Fitting an antibody to a charged face of acyl-CoA thioesterase

How does an antibody grip a surface that water already solvates well? That was the problem posed by this site on a bacterial acyl-CoA thioesterase, where an acid-rich helix lay beside a loop bearing basic side chains. Covering such groups costs them water, and a binder has to offer something in return.

The target sequence was: MENIVERRIMWGDLDALGIVFYPRYYEWFDGCAHQFFEVIGISHDHLWKAHGIVFGLAETRCRYKRAGRYHQRIKIGTQLEDLRTKTLMLRHTVTRGDNGKTMVIGVEKRVCMDASDIHNLKMATIPEKVYQVLEDALVESTPIEP

The starting antibody Fv was: VH: QVQLQESGPGLVAPSQSLSITCTVSGFPVSRNIWNWVRQPPGKGLEWLGMIDQDSDTGYNSALKSRLSISKDNSKSQVFLKMNSLHTDDTARYYCARFRKSGNDYWGQGTTVTVSS VL: DIVLTQSPASLSASVGETVTITCRASGNVDNYLAWYQQKQGKSPQLLVYYASNLADGVPSRFSGSGSGTQYSLKINSLQPDDFGSYYCQHNTITSSTFGGGTKLEIK

Backbone model:
Amino acid sequence: MENIVERRIMWGDLDALGIVFYPRYYEWFDGCAHQFFEVIGISHDHLWKAHGIVFGLAETRCRYKRAGRYHQRIKIGTQLEDLRTKTLMLRHTVTRGDNGKTMVIGVEKRVCMDASDIHNLKMATIPEKVYQVLEDALVESTPIEP
Amino acid sequence: QVQLQESGPGLVAPSQSLSITCTVSGFPVSRNIWNWVRQPPGKGLEWLGMIDQDSDTGYNSALKSRLSISKDNSKSQVFLKMNSLHTDDTARYYCARFRKSGNDYWGQGTTVTVSS
Amino acid sequence: DIVLTQSPASLSASVGETVTITCRASGNVDNYLAWYQQKQGKSPQLLVYYASNLADGVPSRFSGSGSGTQYSLKINSLQPDDFGSYYCQHNTITSSTFGGGTKLEIK
Repeated sequence: MENIVERRIMWGDLDALGIVFYPRYYEWFDGCAHQFFEVIGISHDHLWKAHGIVFGLAETRCRYKRAGRYHQRIKIGTQLEDLRTKTLMLRHTVTRGDNGKTMVIGVEKRVCMDASDIHNLKMATIPEKVYQVLEDALVESTPIEP
Repeated sequence: QVQLQESGPGLVAPSQSLSITCTVSGFPVSRNIWNWVRQPPGKGLEWLGMIDQDSDTGYNSALKSRLSISKDNSKSQVFLKMNSLHTDDTARYYCARFRKSGNDYWGQGTTVTVSS
Repeated sequence: DIVLTQSPASLSASVGETVTITCRASGNVDNYLAWYQQKQGKSPQLLVYYASNLADGVPSRFSGSGSGTQYSLKINSLQPDDFGSYYCQHNTITSSTFGGGTKLEIK
């Protein structure tokens, strides 16, 4: 399963060199991760209310292959590339809308946390029903290296 | 093509230890959850335990003190060890994949007889 | 620990008949219940997972149903290849238990 979000690169997204300021990609990937969970039926507020959990961010990595420039249309594809009983990894692939060439590859590791006490988050096993939804969404092919 | 193949000692004396190897081909051991199940002759299935992607384990509470499950991701192998064998541990031992709250792939099983 | 009680323990039926096997749990299993067929001398094969989902390649004459503590496997229009043993299972990531089994024999 892959969820695709489209964006247009705008003036406020750029640094002094006229290319996308790299923290923008992290901001966009966080939004794409939330949309991915929403599309597969386990939105962040559903996870909290129904299961008492959150997927906290443990690690992020990006590889920048091609610069993003003003007015470019981009696609950000999000896939679940690894699933474990307590953790998961999402892959974000940014492609240029007009030619499909890869611009950025991002990977994030998330940890299932018991959020019943927000002041004392603890690692937890992913609830059975949530795990089953994630298994259905899991990509079984070899991931593209970031 | 996915295949699971159990390999064990065949005959073991009481009080000794049992070691069984499940060799997996067709997908990575490291990305899956594995179960061990046994079946005594003429009897039903008994779940023994599990190992997850990070090598965390869970065991049948009645047998927990005698069981150890491990794996070697690089060799595509999952291991079962059982200590202090009794004659009633005579059974066919299976490895199986856990997915979606079911065991969708099973090995052919290996028979272990515990006898003096 | 959850205990699963299957009924009946054995059953005789003719080809073409419809049979139902039941599985009662000692507590709520939240539909984390699977069904298996095992032919003599063979490994178990998954028929149903999550109470009612047919596993890949399983004929539609098999169906699972139930909720809470009461579950059933129904086999419509029995075929010669359907005779063997059937097991229910409560199956979660960290723990599992099987029912005692039902032997389905040709009449």

Every structure and outcome here was a computational prediction, not measured at the bench. Residues were numbered sequentially along each chain, without an antibody numbering scheme.

At the start, VH Asp52, Gln53, Asp54 and Asp56 met the target's stretch from Leu83 to Lys86, while VH Arg31 paired with its Asp82. VH Arg99 and Lys100 reached target Glu135, Asp136 and Glu140, and VL Tyr32, Thr92 and Ile93 gathered around target Glu128. This design was the first to serve as the current lead.

1. VH F98I and S101N, together with VL Y32Q, ranked far lower than the starting design. VL Tyr32 had rested against target Glu128 and hydrogen-bonded to the Lys129 backbone, whereas both VH residues only grazed Glu128. Losing the tyrosine ring was a plausible cause, but the mutant could not be placed reliably on the target.

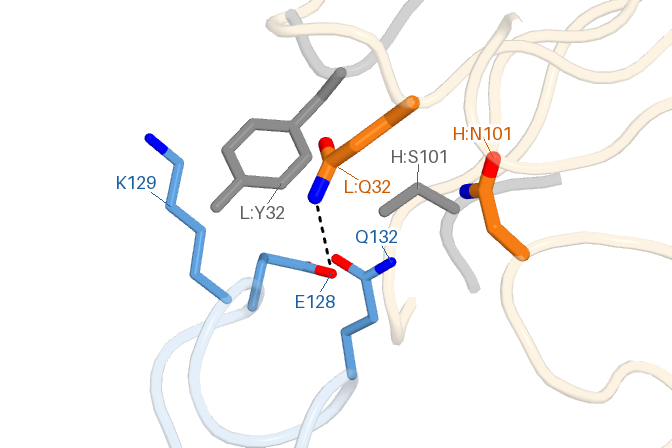
VL Y32Q and VH S101N are shown with old side chains in gray, new ones in orange, and target Glu128, Lys129 and Gln132 in blue. Throughout, dashed lines are the polar contacts of just the one model drawn; the text counts only contacts that most of the models share.

2. VL Y32F with T92F was predicted to boost binding. VL Phe32 gave up the hydrogen bond but lay against target Glu128 and Lys129, and VL Phe92 took over threonine's contact with Glu128. Elsewhere, packing grew around target Glu135 and Glu140 and receded at Thr85. The rings may have suited the carbon stems of the charged side chains, though neither edit was tested alone. Both were carried into the current lead.

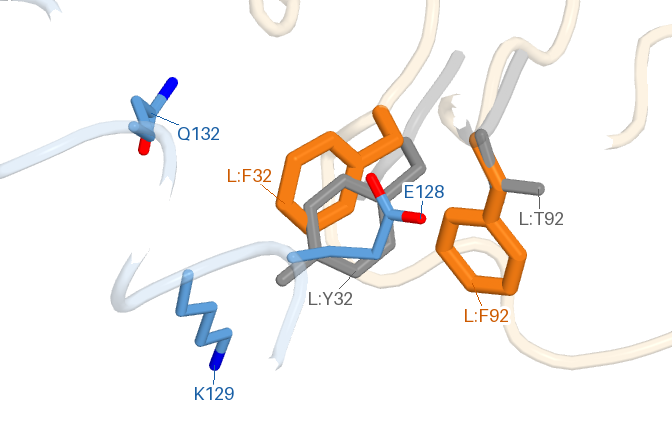
VL Y32F and T92F appear beside target Glu128, Lys129 and Gln132.

3. With VH D56Y and K100L, computed binding went down. VH Tyr56 replaced a salt bridge to target Lys86 with packing. VH Leu100 kept the backbone hydrogen bond to target Glu135 and settled against Glu128, Tyr131 and Gln132. Despite some gains nearby, VH Ile33 and Gln53 lost their contacts with target Tyr131, so the rearrangement may have cost more than it returned.

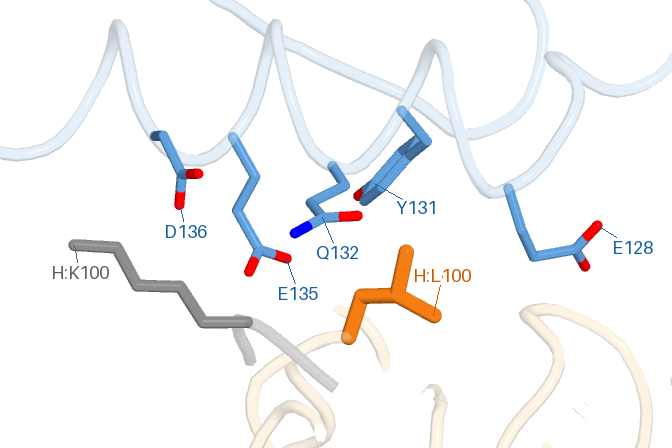
VH K100L is drawn with target Glu128, Tyr131, Gln132, Glu135 and Asp136.

4. Combining VH F27L, D56Y and K100L gave a poorer predicted binder than the current lead. VH Leu27 only brushed target Ile144, and VH Leu100 lay against target Glu135 and Asp136. VH Tyr56 found no lasting partner, which suggested that the lost salt bridge to target Lys86 went unrepaid.

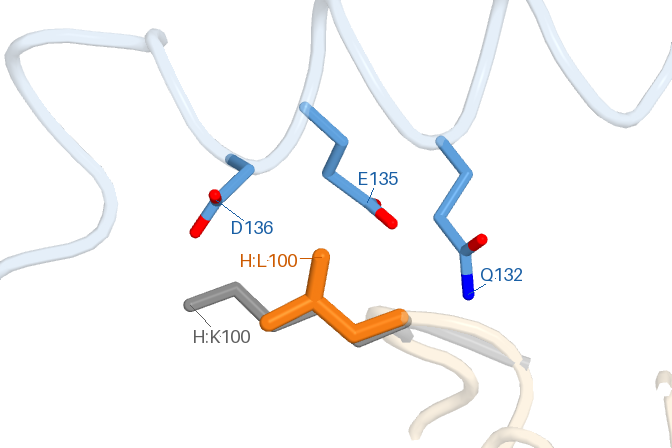
VH K100L is shown near target Gln132, Glu135 and Asp136.

5. VH S30W with VL Y50E and I93Y was computed to be strongly unfavorable. Yet VH Trp30 reached target Pro143, and VL Tyr93 added packing on target Thr85 and Thr125 and a hydrogen bond to the Ile126 backbone. VL Glu50 hydrogen-bonded to target Gln132 but brought a negative charge close to Asp136. That repulsion may have outweighed the added contacts.

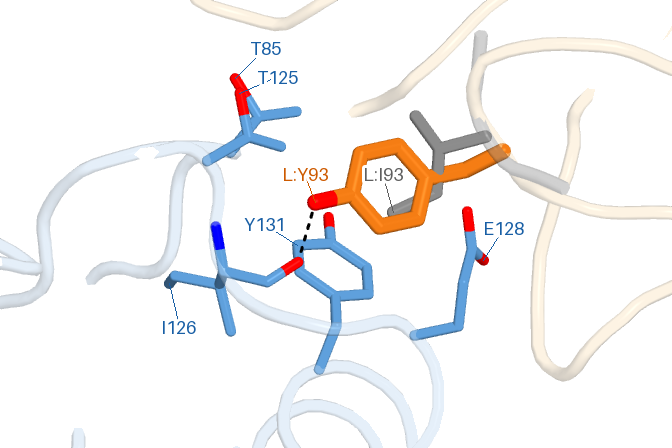
VL I93Y appears among target Thr85, Thr125, Ile126, Glu128 and Tyr131.

6. The mutant carrying VH D54Y, K100E and S101N ranked far lower. No trustworthy complex emerged, leaving only the old contacts as clues. VH Asp54 had formed a salt bridge with target Arg84, and VH Lys100 had leaned on target Glu135. Removing a charge pair while pointing an acid at an acidic helix probably hurt.

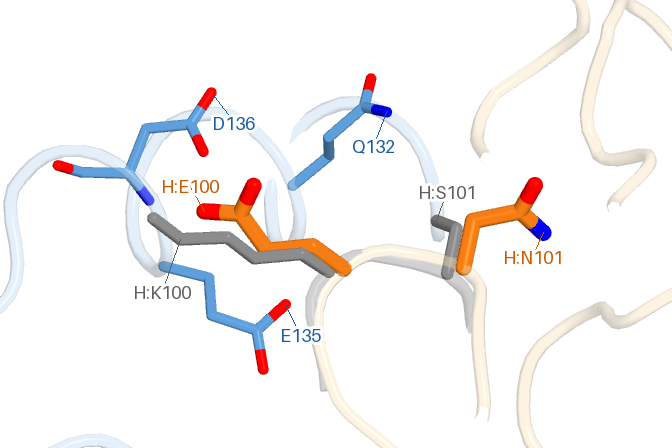
VH K100E and S101N are laid onto the earlier design's pose, beside target Gln132, Glu135 and Asp136.

7. VH R31S plus VL D30R was predicted to diminish binding sharply. VH Arg31 had paired with target Asp82, and VL Asp30 with target Lys129. The mutant's placement was uncertain, but serine could not supply the first charge and arginine reversed the second, so either edit could have been responsible.

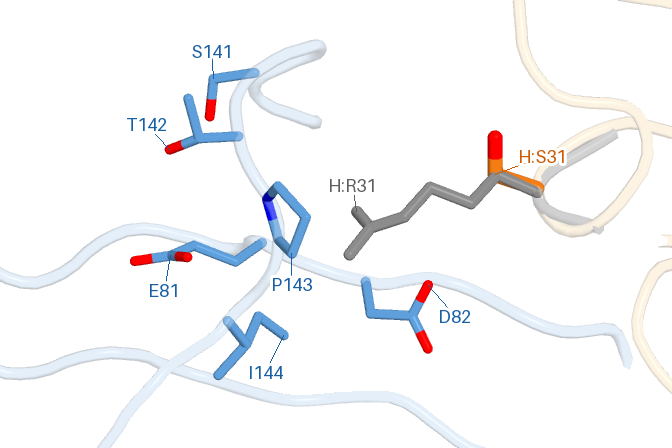
VH R31S is overlaid on the earlier design's pose, with target Glu81, Asp82, Ser141, Thr142, Pro143 and Ile144.

8. After VH D52Y and VL Y50D, computed binding went down steeply, and no dependable arrangement was found. Compact VH Asp52 had hydrogen-bonded to target Thr85, where tyrosine may have been too bulky. VL Tyr50 had rested on target Gln132, and, as in mutant 5, an acid there may have been unwelcome.

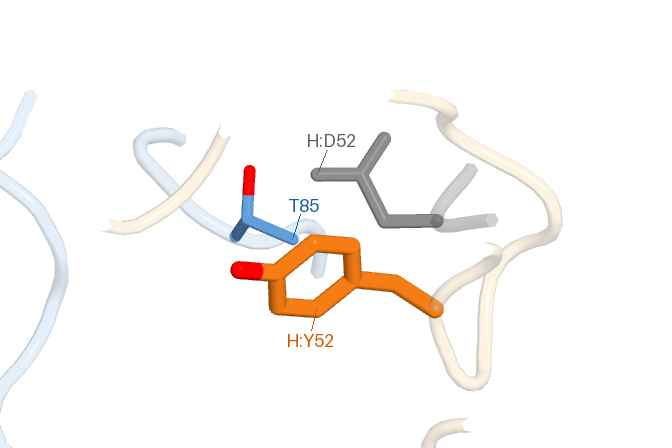
VH D52Y is drawn next to target Thr85.

9. VH I33F with R99I made a much poorer predicted binder. VH Ile33 had sat against target Tyr131, while VH Arg99 had lain along target Glu135 and formed a salt bridge with Glu140. Crowding at the first position or lost charge at the second could explain this, although the new contacts remained unresolved.

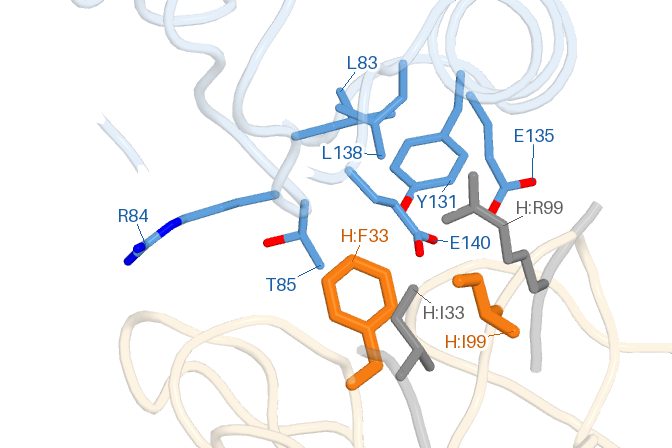
VH I33F and R99I appear with target Leu83, Arg84, Thr85, Tyr131, Glu135, Leu138 and Glu140.

10. VH I33T and D54W were computed to be highly unfavorable, with no convincing fit to the target. Threonine offered less nonpolar surface to target Tyr131, and tryptophan could not keep the salt bridge to Arg84. This echoed mutant 6, but in both cases other edits accompanied the loss of VH Asp54.

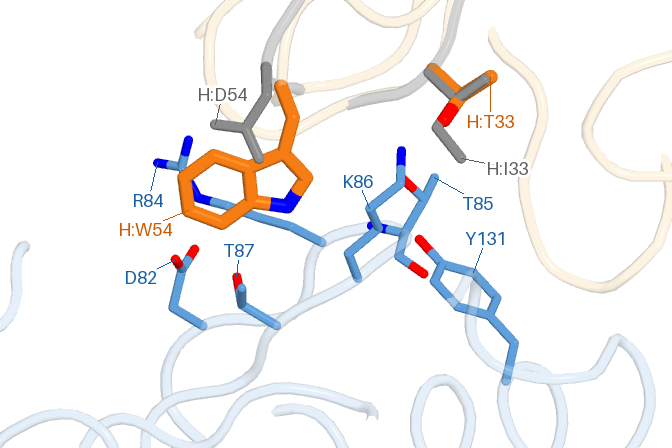
VH D54W and I33T are superimposed on the earlier design's pose, with target Asp82, Arg84, Thr85, Lys86, Thr87 and Tyr131.

11. VH R99Y paired with VL Y50F ranked far below the current lead. VL Phe50 still touched target Gln132 and VH Tyr99 still touched Glu135, but the salt bridge to target Glu140 was gone. The antibody shifted, bringing VH Val2 and Phe27 against target Pro143. Taken with mutant 9, this pointed toward the arginine's charge as the likelier loss.

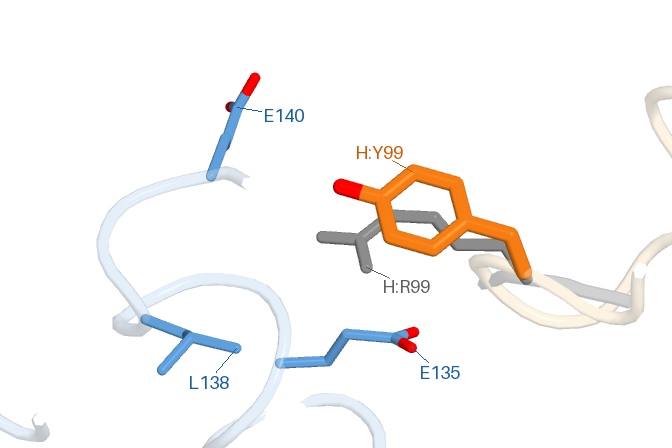
VH R99Y is shown beside target Glu135, Leu138 and Glu140.

12. With VH F27L, D56Y and F98R, computed binding went up. VH Leu27 made no stable contact, VH Tyr56 lay against target Lys86, and VL Phe32 gained packing on target Gln132. Unlike the phenylalanine before it, VH Arg98 lightly touched target Glu128, Tyr131 and Glu135. The first two edits had also appeared in mutant 4, making a positive charge near those acids an attractive but unproven explanation. All three joined the current lead.

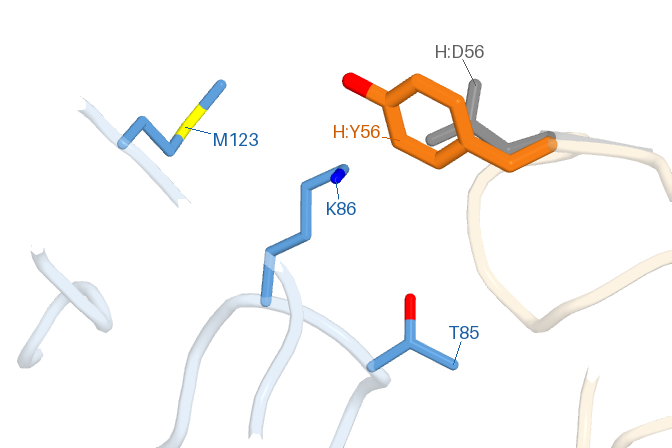
VH D56Y appears with target Thr85, Lys86 and Met123.

13. VH Q53R and the reversion Y56D were predicted to diminish binding greatly. VH Gln53 had hydrogen-bonded to target Tyr131 and to the backbone of Leu83 and Thr85. The mutant had no well-defined position, but aspartate at VH 56 had served in earlier leads, so suspicion fell on replacing the closely fitted glutamine.

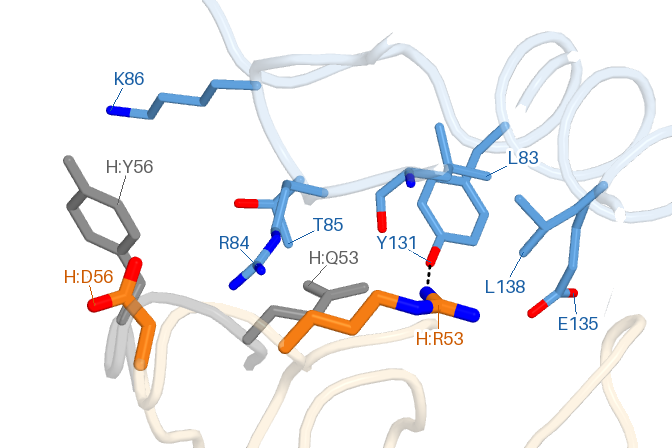
VH Q53R and Y56D are drawn with target Leu83, Arg84, Thr85, Lys86, Tyr131, Glu135 and Leu138.

14. VH K100L with N103L ranked higher, and both edits were kept. VH Leu100 retained lysine's contacts with target Glu135, adding packing on Asp136 and a backbone hydrogen bond to Gln132. VH 103 had no steady contact before or after, while VH Arg97 gained a salt bridge to target Glu140. Because K100L had also featured in mutants 3 and 4, its value may have depended on its neighbors, or N103L may have acted indirectly.

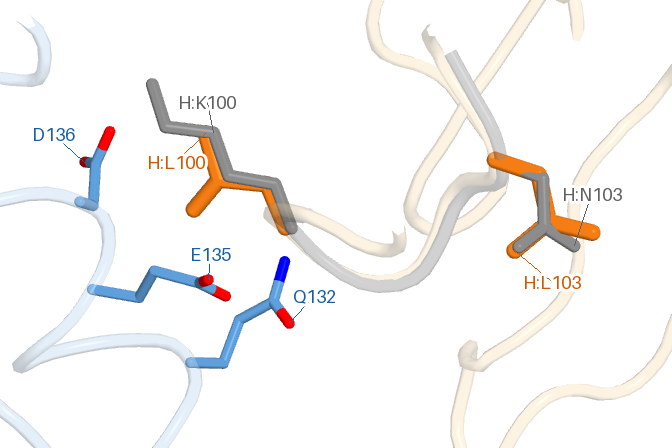
VH K100L and N103L are shown with target Gln132, Glu135 and Asp136.

Mutant 14 was the best overall, a far better predicted binder than the start, with a confidently modelled interface. It carried VH F27L, D56Y, F98R, K100L and N103L, and VL Y32F and T92F.

Its sequence was: VH: QVQLQESGPGLVAPSQSLSITCTVSGLPVSRNIWNWVRQPPGKGLEWLGMIDQDSYTGYNSALKSRLSISKDNSKSQVFLKMNSLHTDDTARYYCARRRLSGLDYWGQGTTVTVSS VL: DIVLTQSPASLSASVGETVTITCRASGNVDNFLAWYQQKQGKSPQLLVYYASNLADGVPSRFSGSGSGTQYSLKINSLQPDDFGSYYCQHNFITSSTFGGGTKLEIK

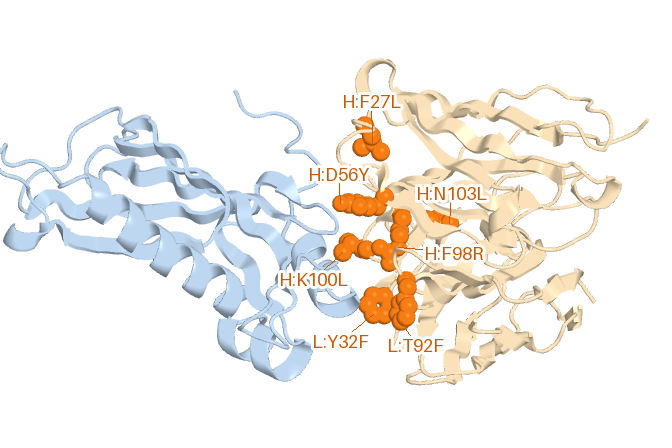
The whole final complex is shown with the target in pale blue, the binder in pale orange, and side chains that differ from the start as orange spheres.

So what did this target want? The predictions favored charges matched locally: arginines at VH 31 for target Asp82, at VH 98 for Glu128, and at VH 97 and 99 for Glu140, with aspartates at VH 54 for target Arg84 and VL 30 for Lys129. They also favored keeping the hydrogen-bonding VH Asp52 and Gln53 beside target Thr85.

Nonpolar surfaces completed the preferred fit, with rings at VL 32, 50 and 92 along the target's helix, isoleucines at VH 33 and VL 93 against its Tyr131, and, in suitable company, VH Tyr56 and Leu100. The predictions argued against acids at VL 50 or VH 100, large replacements at VH 52 to 54, and giving up VH Arg99. Since every mutant combined edits, each of these preferences remained an inference.